The binder covers a largely hydrophobic surface of thioredoxin from Archangium, formed by an exposed strand edge and the helices near the C-terminus, with charged side chains around its rim. The binder is a nanobody of 117 residues. All structures and binding outcomes described here come from computation, and none has been measured.

Target sequence: MATIEIGKDDFKDIVSKEGIVILHWWAVWCGPCHSFSPVFEQASEQYPDIRFGKIDIEKEPELADAFAVRSLPTVMALRDGLMLFERAGELSAAELEELIRQVRALDMNEVRQRVVELRSQQ

Starting nanobody: QVQLVESGGGLVQAGDSLRLSCAASGRILVLLALGWFRQAPGKERERVASISLTGSNKDYADSVKGRFTISRDNAKRTLYLQMNTLKPEDTAVYYCAAMLGDLSWYWGQGTQVTVSS

In silico complex, binder last:
Amino acid sequence: MATIEIGKDDFKDIVSKEGIVILHWWAVWCGPCHSFSPVFEQASEQYPDIRFGKIDIEKEPELADAFAVRSLPTVMALRDGLMLFERAGELSAAELEELIRQVRALDMNEVRQRVVELRSQQ
Amino acid sequence: QVQLVESGGGLVQAGDSLRLSCAASGRILVLLALGWFRQAPGKERERVASISLTGSNKDYADSVKGRFTISRDNAKRTLYLQMNTLKPEDTAVYYCAAMLGDLSWYWGQGTQVTVSS
Repeated sequence: MATIEIGKDDFKDIVSKEGIVILHWWAVWCGPCHSFSPVFEQASEQYPDIRFGKIDIEKEPELADAFAVRSLPTVMALRDGLMLFERAGELSAAELEELIRQVRALDMNEVRQRVVELRSQQ
Repeated sequence: QVQLVESGGGLVQAGDSLRLSCAASGRILVLLALGWFRQAPGKERERVASISLTGSNKDYADSVKGRFTISRDNAKRTLYLQMNTLKPEDTAVYYCAAMLGDLSWYWGQGTQVTVSS
């Protein structure tokens, strides 16, 4: 399978590396999560250069709390360790493809520079 | 296209509290940061507070530190500004703002906050 099961022990390593990570926060009791899962799995086959991670909030309550995940499904996108997208609710295949296109188009050198400026010197 | 709609402004007395809300909408948008800016009559627009997408990195103008709190509700795509201990010098139009992937700030229409002495 092209998707990755993520837990607290490997979360930081997976999301902090260079490249794009897309996260699906889910639970077995979540009906809409089951509707979104095929869309997520199909995208993982279509974009082998992107890491597609699934986080079961029943197995990972500490991660869910740390990221304030209150609604399922929740989709997040990160690039080079920076969170760039977060939405509660499933994405259609077309929406997920649009998200990927926008994240790929970023100039991460410029993005990193502007994010540093926003944080101000501590 | 991002759409930002502010609400919660009004007329209050010095010392009062007020909570501003901002709804951000649009089809799939990469956001780098969200923030609040304000503009008093005859003055330039200034940053009041900003927050990273995760909510962990917050920054405030010195004039509002300790009185204002920025926060975000990820599920509702809503940004908040809690304004406590308001002063007449806080009187301004308050704008919700989003920094998009082109690294530019985009603004809402603004909501008026008036603090009477």

Numbering is sequential along each chain and follows no antibody scheme. Mutated residues always belong to the binder, and the partners they contact belong to the target.

In the starting model, CDR1 lies along the strand, where its Leu31 makes a backbone hydrogen bond with target Leu84. CDR2 sits against target Met83, CDR3 reaches the helix bearing target Arg114 and Leu118, and framework Arg72 forms a salt bridge with target Glu86. Each variant is built on the best design so far and compared with it.

A variant with methionine in place of Leu34 (CDR1) and threonine in place of Lys58 (CDR2) is inferior by the score. Neither original residue holds a steady contact, and the variant cannot be placed reliably on the target, so the contacts offer no explanation.

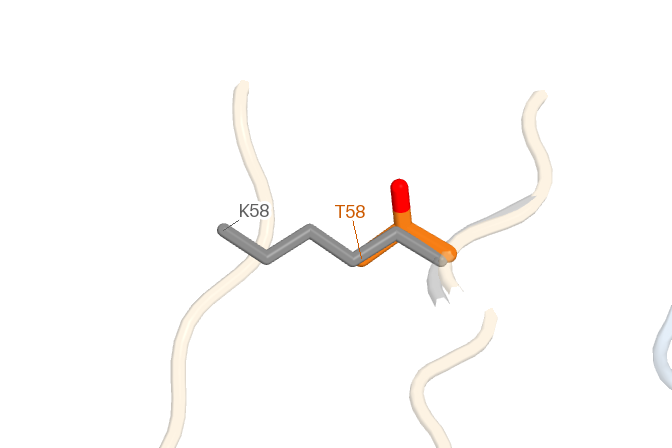
Threonine in place of Lys58, overlaid on the earlier pose, with the old side chain gray, the new one orange and no target residue (blue in these close-ups) near enough to draw. In every panel, a dashed line is a polar contact in that particular model; the text follows the consensus of the predictions, so the two can differ.

Isoleucine in place of Val30 with tyrosine in place of Leu32, both in CDR1, is predicted to weaken binding greatly. Val30 lies against target Leu84 and Gln102, and Leu32 against Val111. No dependable pose emerges, perhaps because the larger side chains crowd a close fit.

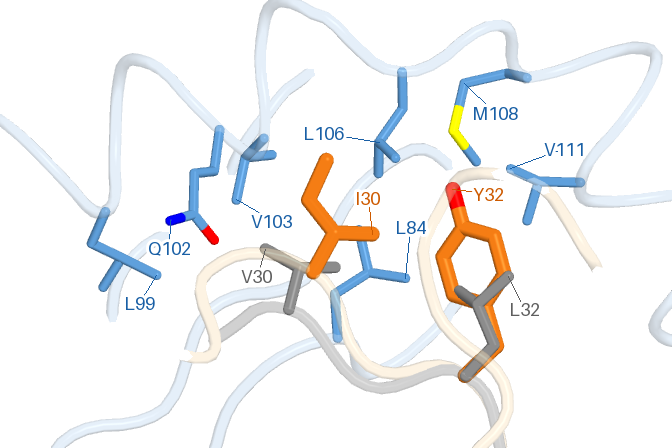
Isoleucine at 30 and tyrosine at 32, overlaid on the earlier pose near target Leu84, Gln102 and Val111.

With aspartate in place of Leu31 and valine in place of Met99 (CDR3), the design is far inferior by the score. Leu31 pairs with the target strand, while Met99 rests on Arg114 and Leu118. The new pose is uncertain, but a charge beside the nonpolar strand and a shorter reach from CDR3 could each be costly.

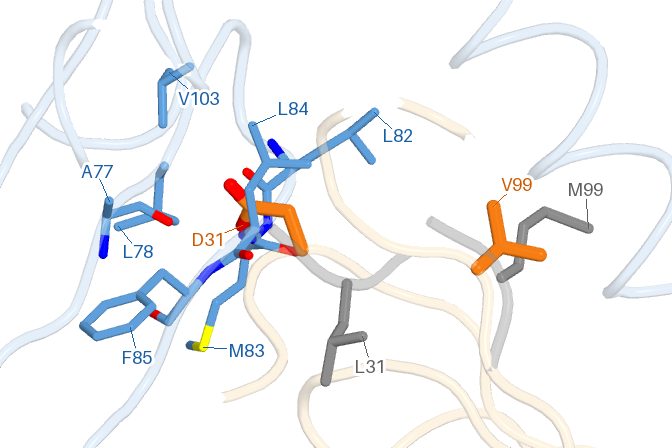
Aspartate at 31 and valine at 99, overlaid on the earlier pose with target Leu82 to Phe85.

Leucine in place of Ile28 (CDR1) and phenylalanine in place of Leu32 give much weaker predicted binding. Ile28 originally covers a patch including target Phe85, Leu91 and Leu99. Both replacements are hydrophobic, yet the binder finds no settled position, which suggests that shape matters too.

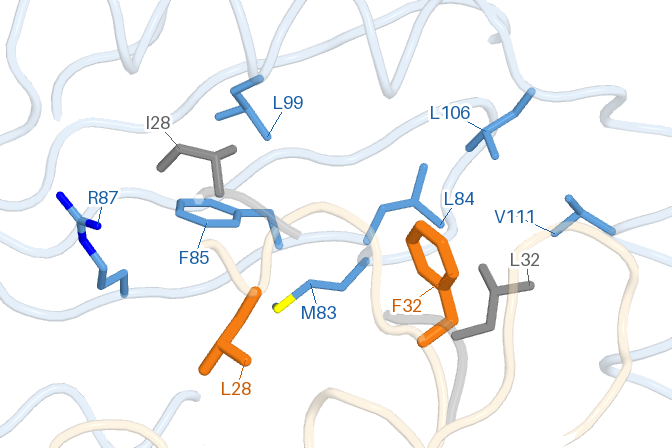
Leucine at 28 and phenylalanine at 32, overlaid on the earlier pose near target Phe85, Leu99 and Val111.

Glutamate in place of both Leu32 and Asp59 (CDR2) is far inferior by the score. Asp59 only grazes target Leu118 and Arg119, whereas Leu32 contacts nonpolar Val111, a poor partner for a carboxylate. The pose is again unresolved, as with both aromatic replacements of Leu32, although each came with a second mutation.

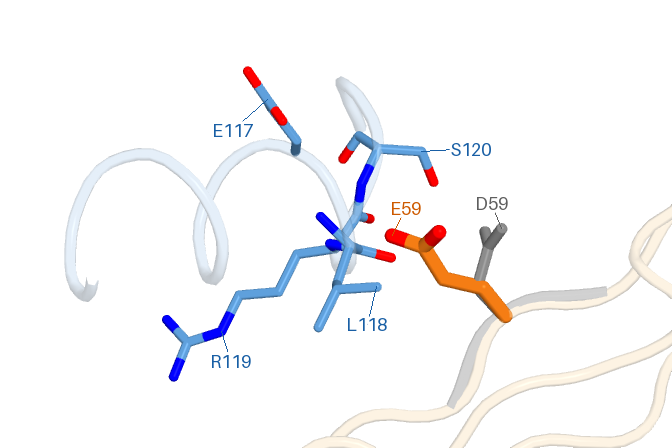
Glutamate at 59, overlaid on the earlier pose near target Leu118 and Arg119.

In CDR3, arginine in place of Gly101 with proline in place of Leu103 is predicted to weaken binding sharply. Gly101 brushes target Leu106, while Leu103 lies on Glu110, Val111 and Arg114 and hydrogen-bonds to Arg114 through its backbone. No reliable pose results; proline may distort the loop, or arginine may not fit.

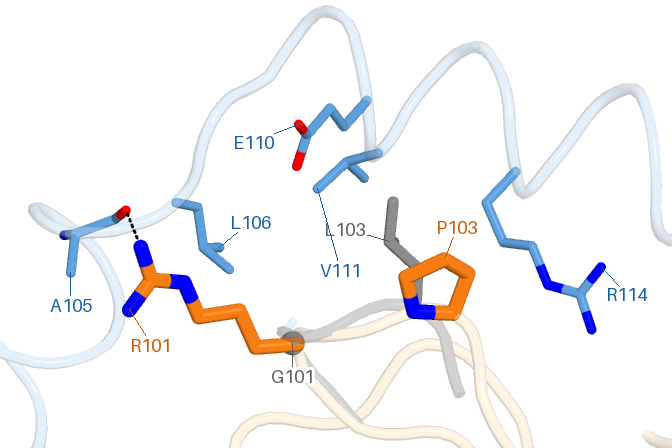
Arginine at 101 and proline at 103 with target Leu106, Glu110, Val111 and Arg114.

In CDR2, valine in place of Thr54 with aspartate in place of Gly55 is predicted to strengthen binding greatly. Thr54 touched target Met83, whereas Val54 settles on Leu82 and Val115, a nonpolar site that plausibly prefers a methyl to a hydroxyl. Asp55 forms a salt bridge with Arg119 where glycine had no steady partner. In CDR1, Leu29 takes over target Phe85 and Leu99 from Ile28. Either mutation may drive the gain, and both are carried forward.

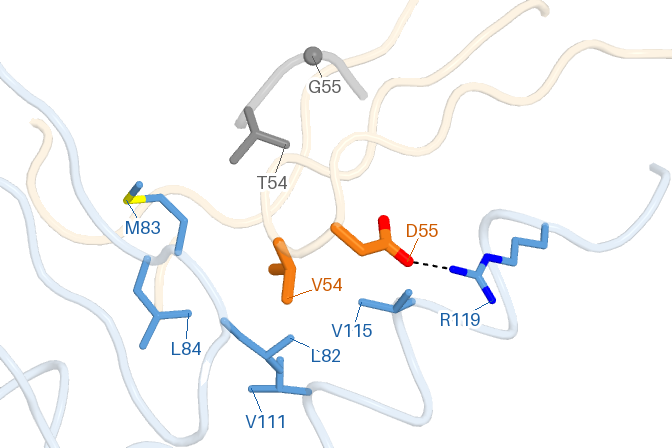
Valine at 54 and aspartate at 55 with target Leu82, Val115 and Arg119, the old binder overlaid on the new pose.

Proline in place of Val30 with tyrosine in place of Ser52 (CDR2) is inferior by the score. Tyr52 turns a glancing contact into packing on target Leu118 and Arg119, with a hydrogen bond to the Leu118 backbone. Pro30 reaches Val103 and Leu106 but, lacking an amide hydrogen, loses the backbone bond to Gln102, which may outweigh those gains.

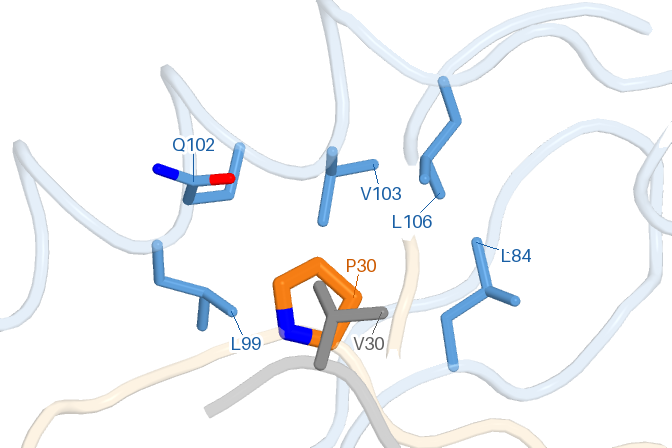
Proline at 30 with target Gln102, Val103 and Leu106.

Predicted binding is much weaker with proline in place of Leu31 and serine in place of Val54. The model yields no trustworthy pose. Proline probably disrupts the backbone pairing with target Leu84, and serine offers little nonpolar surface to Leu82 and Val115.

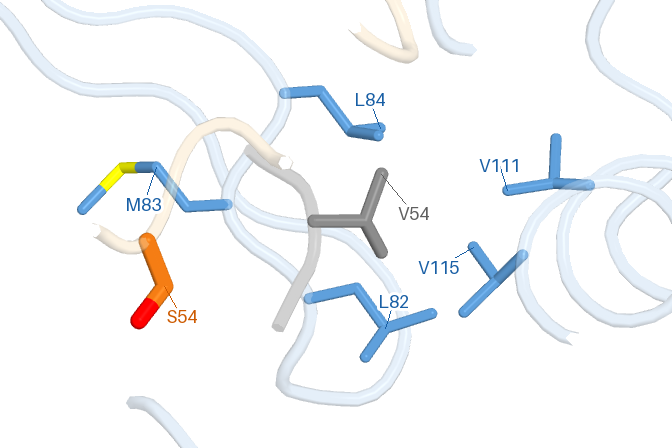
Serine at 54, overlaid on the earlier pose near target Leu82 and Val115.

Methionine in place of Gly101 and isoleucine in place of Leu103 leave the design far inferior by the score. Met101 gains packing on target Gln102 and Leu106, but Ile103, though still against Arg114, loses Glu110 and the backbone bond. The bond between binder Leu31 and target Leu84 also disappears, so the added bulk may displace the binder.

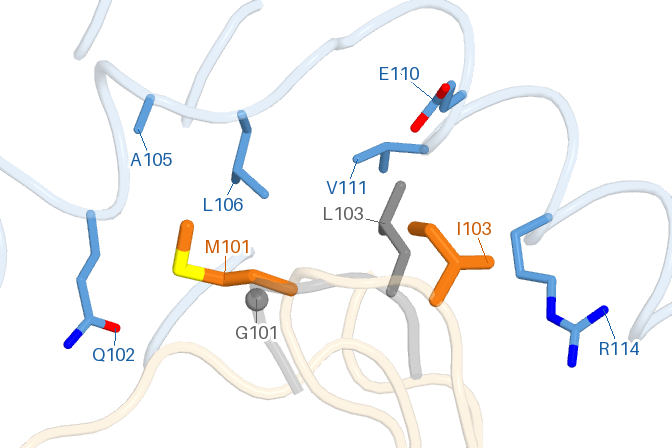
Methionine at 101 and isoleucine at 103 with target Gln102, Leu106 and Arg114.

Lysine in place of Ser50 with serine in place of Leu53, both in CDR2, is predicted to weaken binding. Before and after, these positions only skim target Leu118 and Met83, respectively. The cost may be indirect, since binder Arg47 and Trp105 both lose their hold on Leu118.

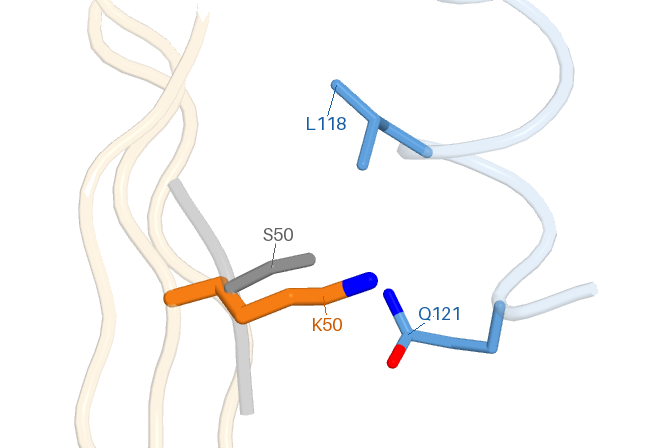
Lysine at 50 with target Leu118 and Gln121.

A variant carrying threonine in place of Asp59 and glutamate in place of Leu103 is inferior by the score. Asp59, now lying on target Leu118 and Arg119, gives way to a residue with no stable contact. Glu103 forms no salt bridge with Arg114 and loses both the backbone bond and the contact with Glu110, whose like charge may repel it.

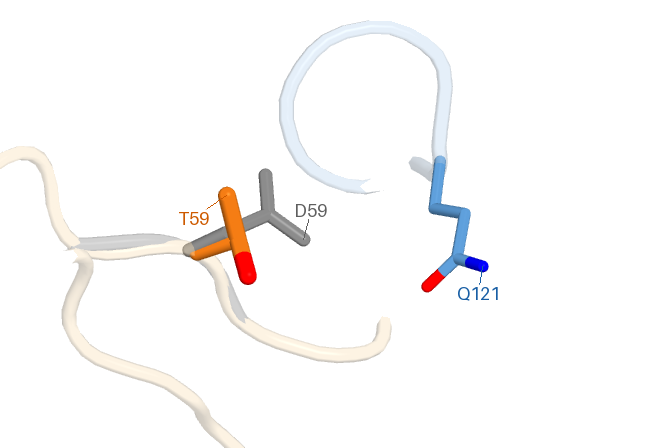
Threonine at 59 with target Gln121, the old binder overlaid on the new pose.

Methionine in place of Ser52 with tyrosine in place of Met99 weakens predicted binding. Both larger side chains gain packing on target Leu118, and Tyr99 retains Arg114. However, binder Leu103 loses its backbone bond to Arg114 and Leu29 leaves Phe85, suggesting that the new packing disturbs existing anchors.

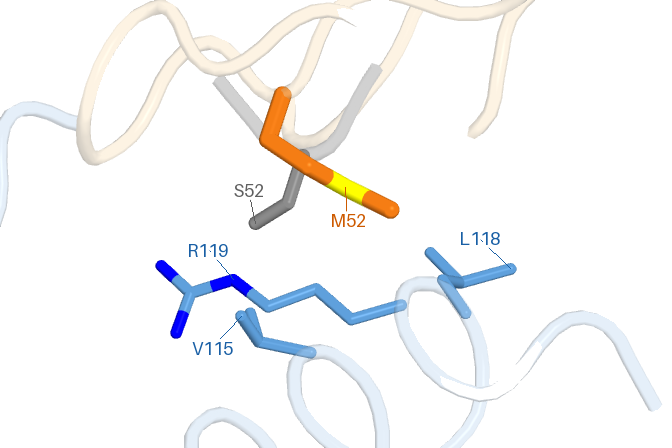
Methionine at 52 with target Val115, Leu118 and Arg119.

With tyrosine in place of Val54 and alanine in place of Leu103, the design is far inferior by the score. Tyr54 keeps target Leu82 and Val115 and adds Met83, though its ring may be too large for the site. Ala103 still touches Arg114 but gives up Glu110 and the backbone bond.

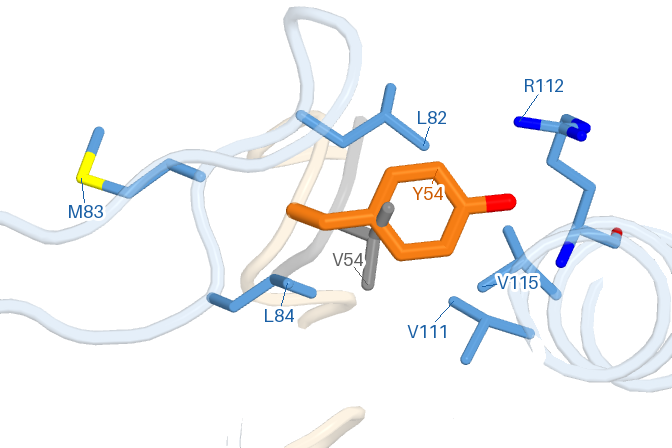
Tyrosine at 54 with target Leu82, Met83 and Val115.

Valine in place of Ser52 with asparagine in place of Asp55 is predicted to weaken binding. Val52 sits more firmly on target Val115 and Leu118, but neutral Asn55 cannot keep the salt bridge to Arg119, and the backbone pairing with Leu84 is lost too. The result is consistent with a useful charge at 55, though none of the larger residues at 52 has accompanied a gain either.

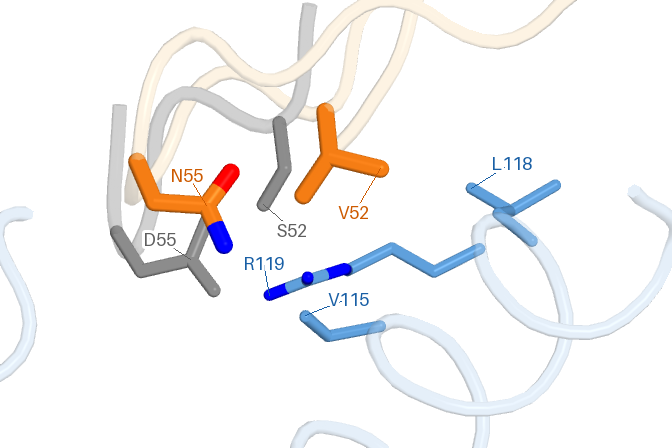
Valine at 52 and asparagine at 55 with target Val115, Leu118 and Arg119.

Phenylalanine in place of Ala33 (CDR1) with isoleucine in place of Ser50 is superior by the score. Alanine hardly reached target Leu118, whereas the ring spans Arg114, Val115 and Leu118, apparently filling space along the helix. Ile50, like serine, only grazes Leu118, so the contacts point to Phe33 without isolating its effect. Both mutations join the best design so far.

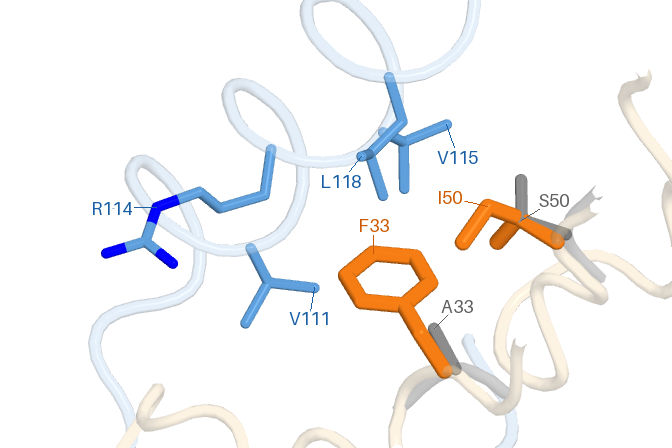
Phenylalanine at 33 and isoleucine at 50 with target Arg114, Val115 and Leu118.

Alanine in place of Leu29 with phenylalanine in place of Leu103 is predicted to strengthen binding. Phe103 keeps target Leu106, Glu110 and the backbone bond to Arg114, a bond that isoleucine, glutamate and alanine all lacked, and adds packing on Val111 and Arg114. Ala29 largely withdraws from the patch around Phe85, seemingly making room for binder Ile28 to regain Phe85, Leu91 and its backbone bond to Gln102. The two effects cannot be separated, and both mutations are retained.

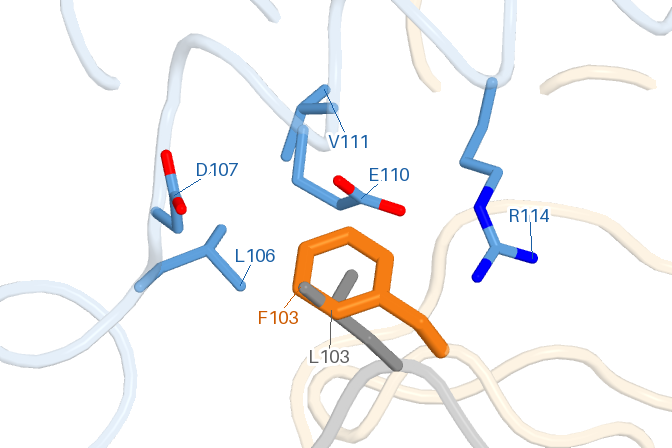
Phenylalanine at 103 with target Leu106, Glu110, Val111 and Arg114.

Isoleucine in place of Val30 with phenylalanine in place of Leu53 is inferior by the score. Ile30 keeps target Gln102 and Val103 but loses Leu84, which Phe53 picks up alongside the existing Met83 and Phe85. Binder Val54 leaves Val111 and Phe103 loses its backbone bond to Arg114, so the extra bulk may shift the fit.

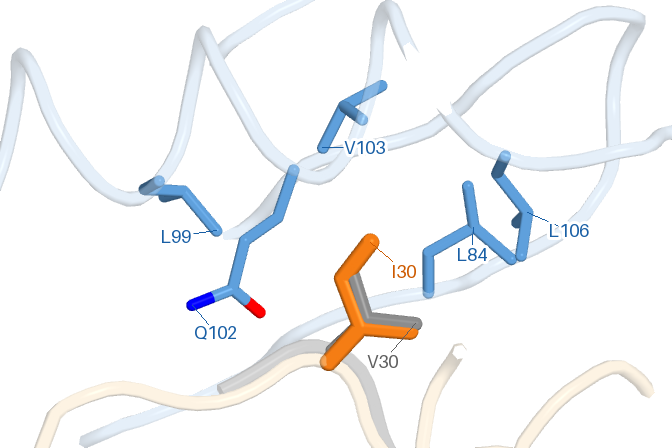
Isoleucine at 30 with target Leu84, Gln102 and Val103.

The best design overall carries Ala29, Phe33, Ile50, Val54, Asp55 and Phe103. It is far superior to the start by the score, and its interface is modelled with confidence.

Final nanobody: QVQLVESGGGLVQAGDSLRLSCAASGRIAVLLFLGWFRQAPGKERERVAIISLVDSNKDYADSVKGRFTISRDNAKRTLYLQMNTLKPEDTAVYYCAAMLGDFSWYWGQGTQVTVSS

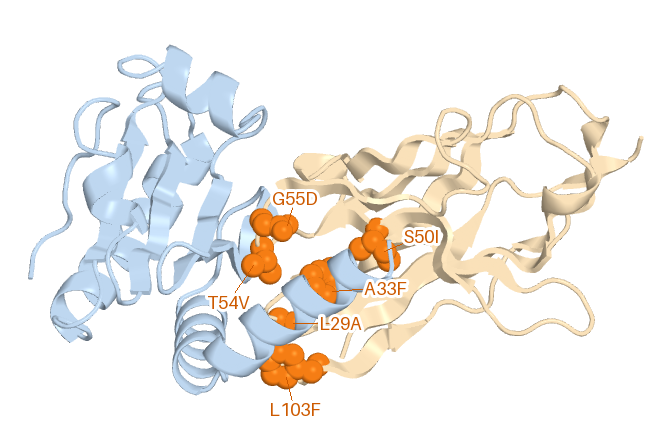
The final complex, with the target pale blue, the binder pale orange and side chains that differ from the start as orange spheres.

The predictions favor a binder that combines closely fitted hydrophobic side chains with backbone hydrogen bonds, though the paired mutations make each preference an inference. Along the strand and neighbouring helix, they favor Ile28 on target Phe85 and Leu91, a small residue at 29, Val30 bonded to Gln102, Leu31 paired with Leu84, and Leu53 on Met83 and Phe85. Along the C-terminal helix, they favor Leu32 on target Val111, a compact valine at 54 between Leu82 and Val115, and aromatic rings at 33 and 103 flanking Arg114. Ile50 ends up against target Leu118. Charges suit the rim, where binder Asp55 meets Arg119 and Arg72 meets Glu86, although binder Arg77 remains close to the like-charged target Arg87.

The predictions disfavor proline at the backbone-bonding positions 30, 31 and 103, acidic residues at 31, 32 and 103, and extra bulk at 30, 32, 52 and 101. Added packing is generally not favored when it costs a backbone bond to target Leu84, Gln102 or Arg114.